The target was a type I restriction enzyme from Streptococcus.

Target sequence: MTPEQLKASILQRAMEGKLVPQNPNDEPASELLKRIKAEKEKLISEGKIKRDKKETEIFRGDDGKHYGKFADGSTQEIDVPYDIPDTWEWVRIKSIYWNFGQNKPEKSFRYIDTSSIDRKKNIINYKNLQYLSPEQAPSRARKLVSQNSVLFSTVRPYLKNIAVVRELKEYLIASTAFIVLDTLLNETYLKYYLLSDNFINRVNNKSTGTSYPAINDYNFNLLLIALPPLSEQQRIVEAIESALEKVDEYAESYNRLEQLDKEFPDKLKKSILQYAMQGKLVEQDPNDESVEVLLETQISS

Starting binder: MTSIELKLFLIELAELAKRALDAAESGKMSKEEARKILKILRDIEELLIAMNEDEEEEEEEEEEEEEEEEEEEEE

Predicted complex (target, then binder):
Amino acid sequence: MTPEQLKASILQRAMEGKLVPQNPNDEPASELLKRIKAEKEKLISEGKIKRDKKETEIFRGDDGKHYGKFADGSTQEIDVPYDIPDTWEWVRIKSIYWNFGQNKPEKSFRYIDTSSIDRKKNIINYKNLQYLSPEQAPSRARKLVSQNSVLFSTVRPYLKNIAVVRELKEYLIASTAFIVLDTLLNETYLKYYLLSDNFINRVNNKSTGTSYPAINDYNFNLLLIALPPLSEQQRIVEAIESALEKVDEYAESYNRLEQLDKEFPDKLKKSILQYAMQGKLVEQDPNDESVEVLLETQISS
Amino acid sequence: MTSIELKLFLIELAELAKRALDAAESGKMSKEEARKILKILRDIEELLIAMNEDEEEEEEEEEEEEEEEEEEEEE
């Protein structure tokens, strides 16, 4: 089990509600959704965001199945990615976030593009941000960000250029390569959800292009998110981060043992290959393709 | 994680532990470094077991239900 496999397993268990105990006293996720809807309606009335006329909702029927309600009034059953606790909700990702759109930079700014993300730590490398005048601004320098905005790169999503804006002391503009997610969720929970292999695989399945796959905003907005009670989101984050500290220690030990194993098997492989090549200089038997047979025997056993 | 997947991961941890012990015995690694690695592997074992406790409870309940059904059918 590689450190990456262990990290992926921890994240998936967290996203299924199996990493921390359920607390029956938690406000259920449905109440968080009401507050998000209220905040979005307030922002719409203030003219800060636009109403999404294409936004669709999902709901749970009396049969326990999930259904999508489309703008034409039709209802269809929707498959959910995995089972979650009853206090959680499956929702369209569009329903849990907003953004403040795009503007040309009006003054000098620091530019966040996909190269600004440390993909190993999933943080923004602030000290490396370009400082640009409006005249120097690339055409993609358009996305407005807020404190605790989550940035999701739509281009090559398998690279996981995903991070949270933690420092807003300067005028920051993000690339249009990002979806900017402003939310009432715990933003660190949202970051870990977006990092999960199940979610990334669903993004990849909705991405277009072979060399430079990308997902558009419409398809991204239709993807599902597992929404825990807000108090549980904080506990999930704490449990993930505690477990990932142990994974980091494991990674050091794993890599050390892998280094030793590579040295030892490399020496053994050379000895086996030298012996096999000495045997193969006897072109008496077509079964001296037996390097392949030996490998099949070792793999099959 | 399934019971089978957990067992496979625990086997892999045991193999890593054996590799650390063999490396210390052969002098490729100090005994102190090997002991530190074994402690880390133990911490991961405990993490994997704790993460999967609820699934073990579900499997035990299923086995108990099957045993009860078998007893009723025999009687």
């Amino acid at each position: 089990m590689t450190p990456e496999q262990l990290k992926a397993s921890i994240l998936q268990r967290a996203m299924e509600g199996k990493l921390v105990p359920q607390n029956p006293n938690d406000e259920p996720a449905s109440e968080l959704l009401k507050r998000i809807k209220a905040e979005k309606e307030k922002l719409i009335s203030e003219g800060k965001i636009k109403r999404d006329k294409k936004e669709t909702e999902i709901f749970r029927g009396d049969d326990g199945k999930h259904y999508g309600k489309f703008a034409d009034g039709s209802t269809q059953e929707i498959d959910v990615p995995y089972d979650i606790p009853d206090t959680w909700e499956w929702v369209r990702i569009k329903s849990i976030y907003w953004n403040f759109g795009q503007n040309k930079p009006e003054k000098s700014f620091r530019y966040i593009d996909t190269s600004s993300i440390d993909r190993k730590k999933n943080i923004i490398n602030y000290k490396n941000l370009q400082y640009l005048s409006p005249e120097q601004a690339p055409s993609r320098a358009r996305k407005l960000v807020s404190q605790n905005s989550v940035l999701f790169s739509t281009v090559r999503p398998y690279l996981k250029n995903i991070a949270v804006v933690r420092e807003l002391k300067e005028y920051l503009i993000a690339s249009t390569a990002f979806i900017v997610l402003d939310t009432l969720l715990n933003e660190t929970y949202l970051k870990y959800y977006l990092l999960s292999d199940n979610f990334i695989n669903r993004v990849n399945n909705k991405s277009t292009g072979t060399s430079y796959p990308a997902i558009n905003d419409y398809n991204f907005n239709l993807l599902l998110i597992a929404l825990p009670p807000l108090s549980e989101q904080q506990r999930i984050v704490e449990a993930i981060e505690s477990a990932l500290e142990k994974v980091d220690e494991y990674a050091e030990s794993y890599n050390r043992l892998e280094q030793l194993d590579k040295e030892f098997p490399d020496k053994l492989k050379k000895s086996i290959l030298q012996y096999a090549m000495q045997g193969k200089l006897v072109e008496q038997d077509p079964n001296d393709e037996s390097v392949e047979v030996l490998l099949e025997t070792q793999i099959s056993s | 994680m399934t019971s089978i997947e957990l067992k496979l991961f625990l086997i892999e941890l045991a193999e890593l532990a054996k590799r650390a012990l063999d490396a210390a015995e052969s002098g490729k690694m100090s005994k102190e470094e090997a002991r530190k690695i074994l402690k880390i592997l133990r911490d991961i074992e405990e993490l994997l077991i704790a993460m999967n406790e609820d699934e073990e409870e579900e499997e035990e309940e299923e086995e108990e239900e099957e045993e009860e059904e078998e007893e009723e059918e025999e009687e």

All structures and binding effects described here were computed, and none has been tested experimentally.

## Trial 1: Positions 12, 13, 16 and 55

The starting binder, the first baseline, received Glu12Tyr, Leu13Pro and Leu16Ile in helix 1 and Glu55Leu in helix 2. On the target, the original helix 1 residues touched Met1, Tyr250, Tyr254 and Leu257, while the helix 2 glutamate formed salt bridges with Arg13 and Lys18. Predicted binding was greatly reduced, with no reliable placement of the binder. Helix-breaking proline was one plausible cause.

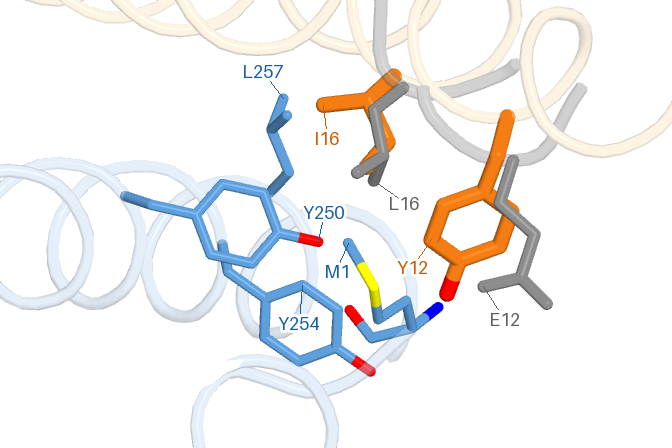
Leu16Ile and Glu12Tyr overlaid on the baseline pose near target Met1, Tyr250, Tyr254 and Leu257, with old side chains gray, new ones orange and target residues blue. In every panel, a dashed line is a polar contact in that particular model; some don't hold up in repeat predictions, and the text doesn't count them.

## Trial 2: Positions 12, 16 and 47

Glu12Tyr was paired with Leu16Val and Leu47Phe, the latter replacing a leucine against target Ala243. Computed binding went down sharply. Again no convincing complex emerged, even without proline, hinting that position 12 or 16 was sensitive.

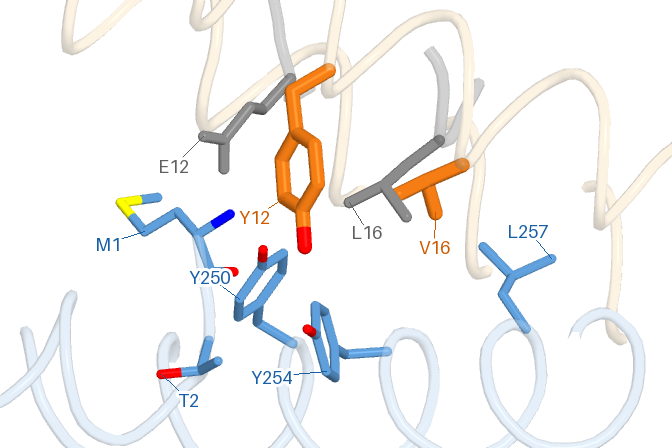
Glu12Tyr and Leu16Val overlaid on the baseline pose near target Met1, Tyr250 and Leu257.

## Trial 3: Position 40

Ile40Ser replaced a helix 2 residue lying against target Glu249 and Tyr250. The modelled interface improved, making this the baseline. The serine kept the Glu249 contact and hydrogen-bonded to target Ser253, suggesting that a small hydroxyl group suited this polar spot. The binder also shifted, bringing its Ile37 against target Leu257 and its Ile44 against target Val247, although its Glu12 lost a hydrogen bond to the target Met1 backbone.

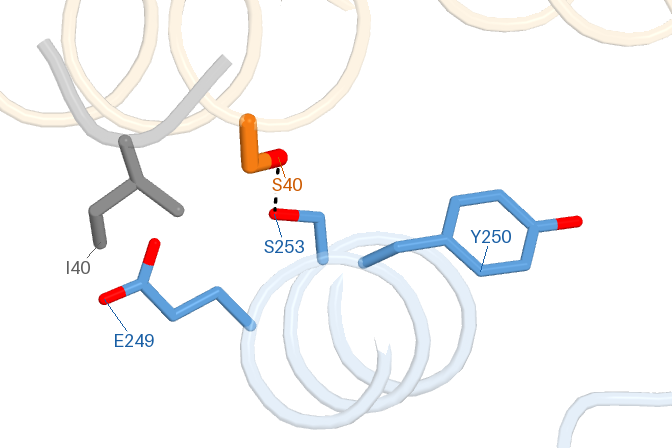
Ile40Ser with target Glu249, Tyr250 and Ser253.

## Trial 4: Positions 14, 43 and 58

This trial combined Ala14Glu, Asp43Tyr and Glu58Arg. Only Asp43 had made appreciable contact, lying against target Lys246 near the like-charged Glu249. Predicted binding was reduced. The tyrosine touched target Ala243 and Lys246, but binder Leu47 and Met51 lost contacts, perhaps outweighing any relief of charge repulsion.

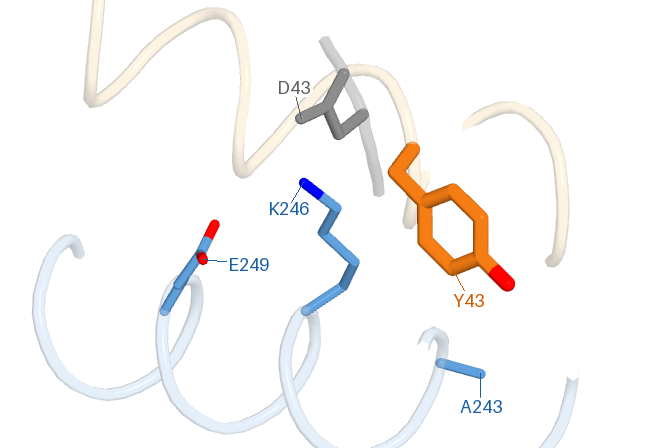
Asp43Tyr with target Ala243, Lys246 and Glu249.

## Trial 5: Positions 12, 14 and 43

Ala14Glu and Asp43Tyr returned with Glu12Val, whose original glutamate now only grazed target Tyr250 and Tyr254. The modelled interface deteriorated severely, leaving the binder's position uncertain. Comparison with trial 4 cast suspicion on valine, a poor helix former, though Glu58Arg was also absent.

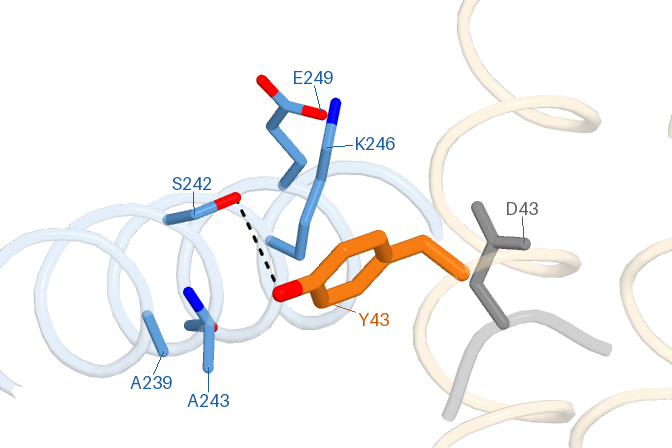
Asp43Tyr with target Ser242, Ala243, Lys246 and Glu249.

## Trial 6: Positions 18, 21, 51 and 54

Lys18Ala and Leu21Lys, at sites lacking stable target contacts, accompanied Met51Trp and Asp54Met. Binder Met51 had rested against target Ser9, Ile10 and Arg13, while Asp54 only brushed that arginine. Computed binding went up, and all four mutations entered the baseline.

In a shifted pose, the tryptophan covered target Ile10, Arg13 and Leu19, and the new methionine reached target Val20. Burying this largely nonpolar patch probably helped, though no mutation was isolated. Binder Glu12 also regained its hydrogen bond.

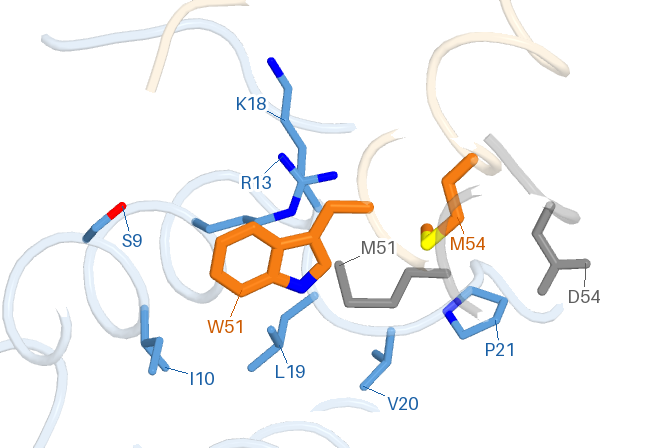
Met51Trp and Asp54Met near target Ile10, Arg13, Leu19 and Val20, with the old binder overlaid on the new pose.

## Trial 7: Positions 18, 21, 40 and 51

Three reversions, Ala18Lys, Lys21Leu and Trp51Met, came with Ser40Thr. The tryptophan had covered the target's Ile10 patch, and the serine had bonded to target Ser253. This variant was expected to be a weaker binder. Its Met51 missed Ile10, while its Thr40 touched target Glu249 and Tyr250 without the Ser253 hydrogen bond. Either loss could have mattered.

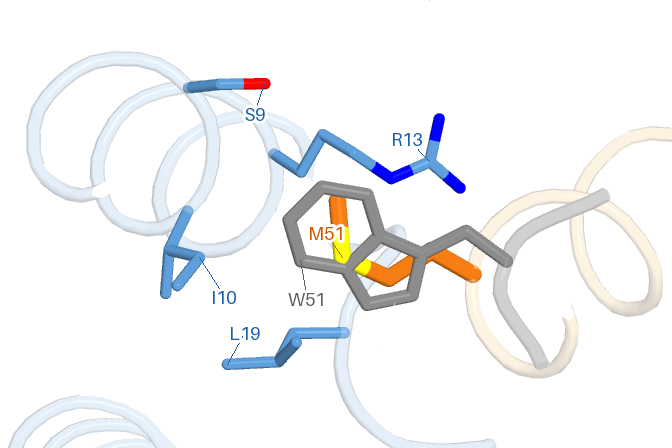
Trp51Met with target Ile10, Arg13 and Leu19.

## Trial 8: Positions 16, 21 and 47

Next came Leu16Ala, Lys21Glu and Leu47Phe. Binder Leu16 had contacted target Tyr250 and Leu257, and binder Leu47 target Ala243 and Lys246. Computed binding went down. Although the phenylalanine reached target Ile10 and Leu19, it left Lys246, and the alanine scarcely met Leu257. Lost hydrophobic packing at position 16 may have outweighed the gains.

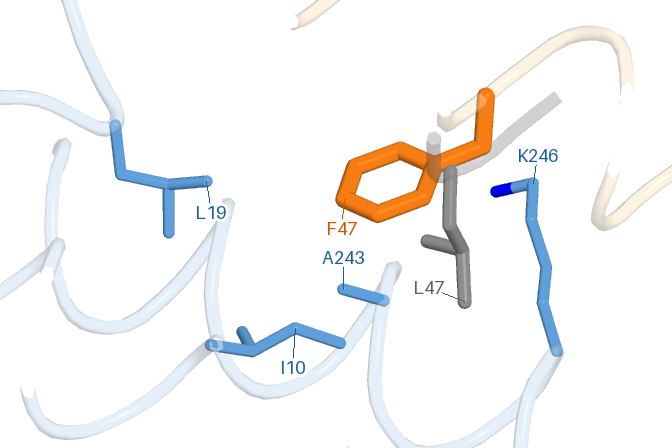
Leu47Phe near target Ile10, Leu19, Ala243 and Lys246, with the old binder overlaid on the new pose.

## Trial 9: Positions 33, 37 and 45

Glu33Phe, Ile37Leu and Glu45Asp altered helix 2. The original residues had, respectively, formed a salt bridge with target Arg256, lain against target Ser253 and Leu257, and touched target Val291. Predicted binding was greatly reduced. No dependable pose remained to explain why, although phenylalanine could not have kept the salt bridge.

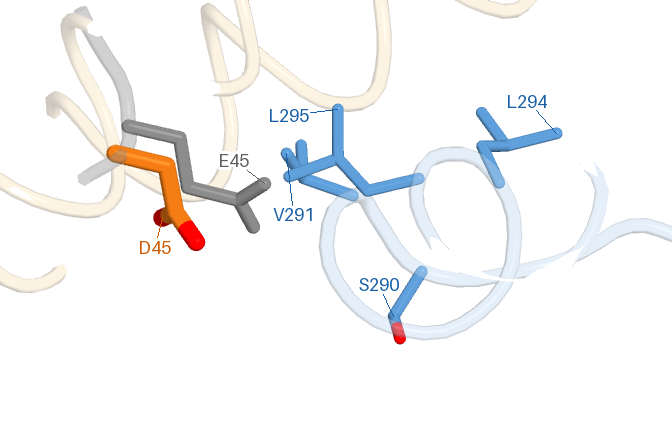
Glu45Asp with target Val291, Leu294 and Leu295.

## Trial 10: Positions 10, 22 and 55

Leu10Met, Asp22Asn and Glu55Asp changed residues that respectively contacted target Leu295, skimmed target Leu268 and paired with target Arg13. Predicted binding was improved, and all three were carried forward. The shorter aspartate kept the salt bridge, while contact faded at the other sites, so the contacts did not explain the gain.

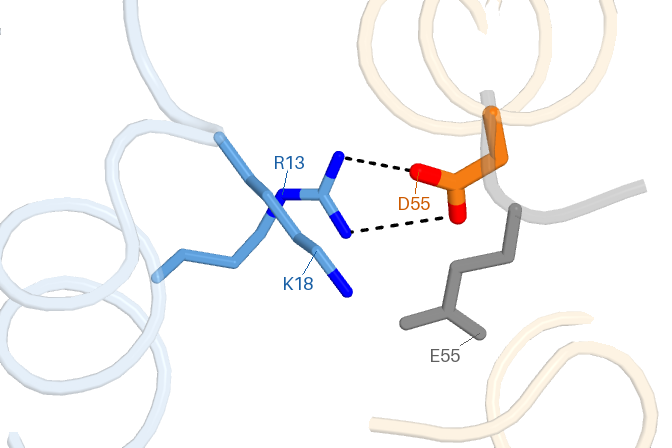
Glu55Asp with target Arg13 and Lys18.

## Trial 11: Positions 6, 12 and 24

The binder received Leu6Phe, Glu12Asp and Ala24Tyr. Of the old residues, only Glu12 had engaged the target, through the Met1 backbone. Predicted binding was essentially unchanged, and the baseline stayed. Aspartate preserved that hydrogen bond despite a shifted pose, suggesting that either acidic side chain could serve.

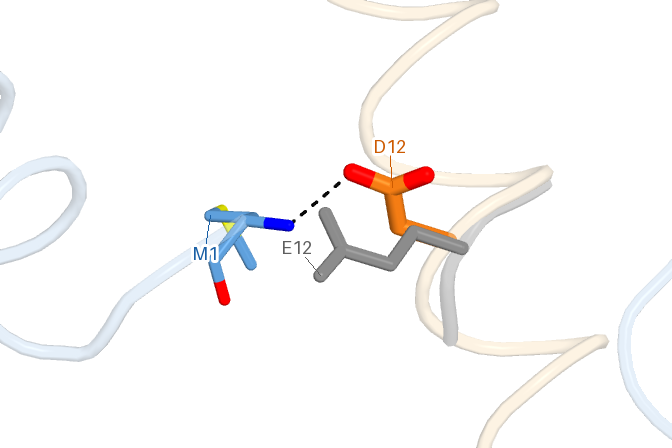
Glu12Asp near target Met1, with the old binder overlaid on the new pose.

## Trial 12: Positions 12, 15 and 20

Glu12Asn changed the same hydrogen-bonding residue, alongside Glu15Arg and Ala20Tyr. Binder Glu15 had no lasting partner, and Ala20 lightly touched target Leu257. Computed binding went down steeply, and the binder could not be placed with confidence. The tyrosine may have been too bulky, or the lost negative charges may have mattered.

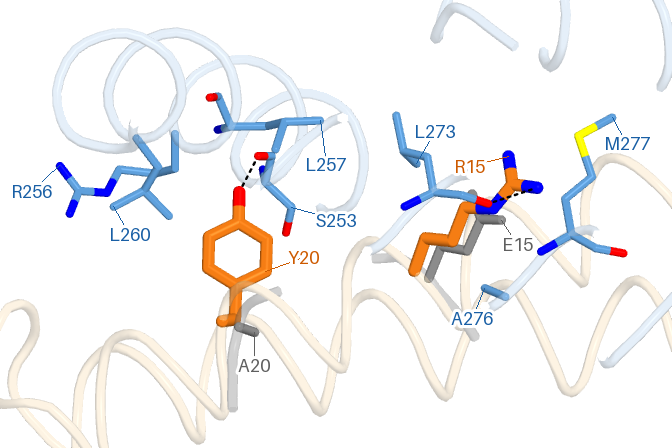
Ala20Tyr and Glu15Arg with target Arg256, Leu257, Leu260 and Leu273.

## Trial 13: Position 38

Leu38Gly removed a side chain that just reached target Ile299. Computed binding held about level, and the mutation was not kept. The pose shifted and glycine made no persistent contact, so the leucine apparently contributed little.

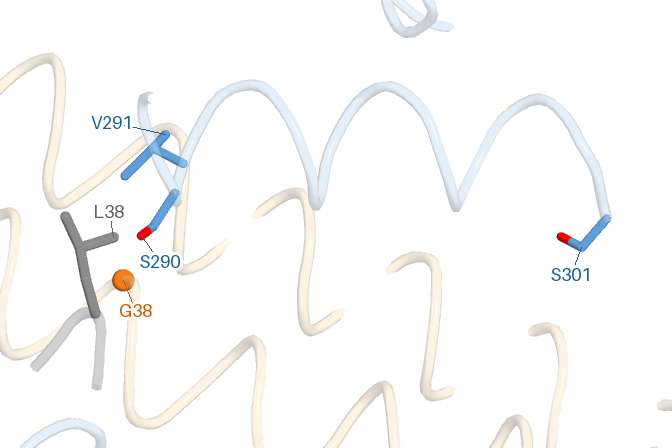
Leu38Gly with target Ser290, Val291 and Ser301.

## Trial 14: Positions 15, 20 and 44

Glu15Trp and Ala20Arg accompanied Ile44Met, which replaced a residue nestled among target Leu6, Lys246, Val247 and Tyr250. The result was expected to be a far weaker binder. No trustworthy pose emerged. Methionine may have fitted that pocket poorly, although positions 15 and 20 had also been enlarged, as in trial 12.

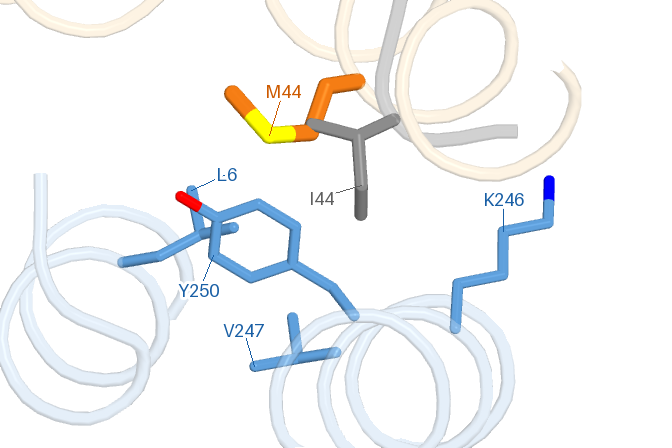
Ile44Met overlaid on the baseline pose near target Leu6, Lys246, Val247 and Tyr250.

## Trial 15: Positions 12, 13, 14 and 16

Helix 1 received Glu12Met, Leu13Ile, Ala14Leu and Leu16Val. The main contacts here had been the glutamate's bond to target Met1 and the packing of binder Leu16 against target Tyr250 and Leu257. The modelled interface deteriorated greatly. In a shifted pose, binder Leu14 reached target Glu289, Ser290 and Val291, but Met12 lacked the hydrogen bond and Val16 missed target Leu257. The new packing apparently could not compensate.

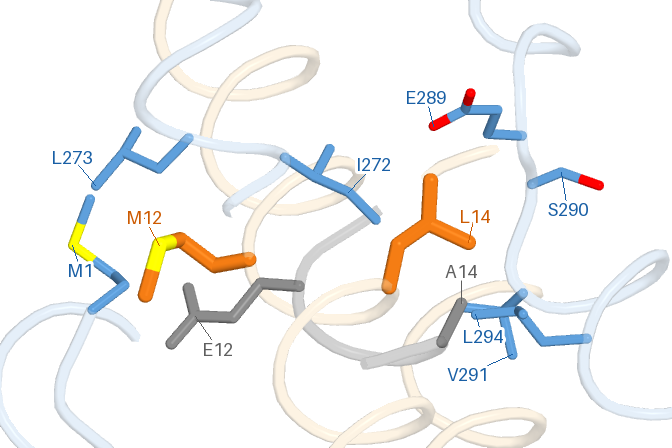
Ala14Leu and Glu12Met with target Met1, Leu273, Glu289, Ser290 and Val291.

## Trial 16: Position 45

Glu45Ala shortened a side chain lying against target Leu295 and Ile299. Predicted binding was reduced. Alanine reached only Leu295, suggesting that glutamate's length mattered: a charged residue can also pack through its methylene groups.

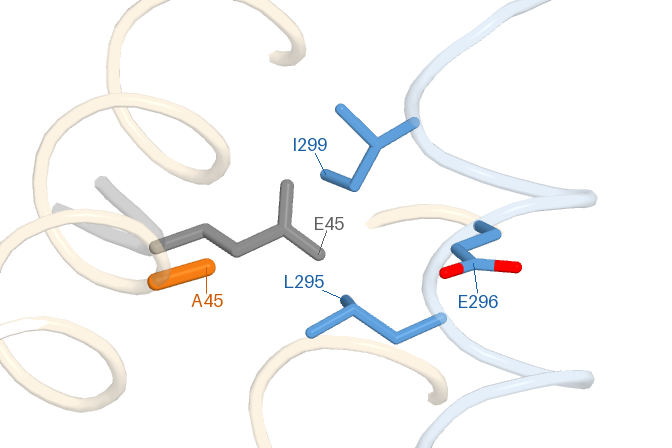
Glu45Ala with target Leu295, Glu296 and Ile299.

## What the predictions favored

The best design was the trial 10 baseline, carrying Leu10Met, Lys18Ala, Leu21Lys, Asp22Asn, Ile40Ser, Met51Trp, Asp54Met and Glu55Asp. Its interface was confidently modelled, and predicted binding was greatly improved over the start.

Final binder: MTSIELKLFMIELAELAARAKNAAESGKMSKEEARKILKSLRDIEELLIAWNEMDEEEEEEEEEEEEEEEEEEEE

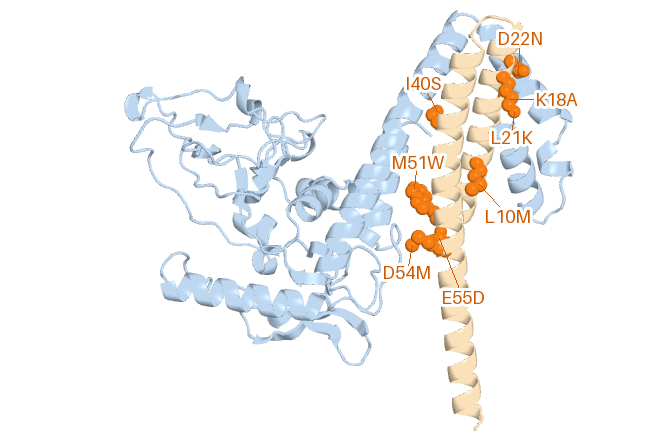
The final complex, with the target pale blue, the binder pale orange and side chains differing from the start as orange spheres.

The predictions favored a hydrophobic binder face, with Phe9, Leu16, Ile37, Leu41, Ile44 and Leu47 along the target helix from Ala243 to Leu257. Single mutations supported a small hydrogen-bonding serine at binder position 40 and a long side chain at 45. Combined mutations pointed, less certainly, to large nonpolar residues at 51 and 54 over target Ile10, Leu19 and Val20, and to acidic residues at 12, 33 and 55, facing the target's Met1 backbone, Arg256 and Arg13 respectively.

The predictions disfavored variants that replaced binder Leu16 or Ile44, removed the acid at 12 or 33, enlarged positions 15 and 20, put tyrosine at 43 or introduced proline into helix 1, although each was tested only alongside other mutations.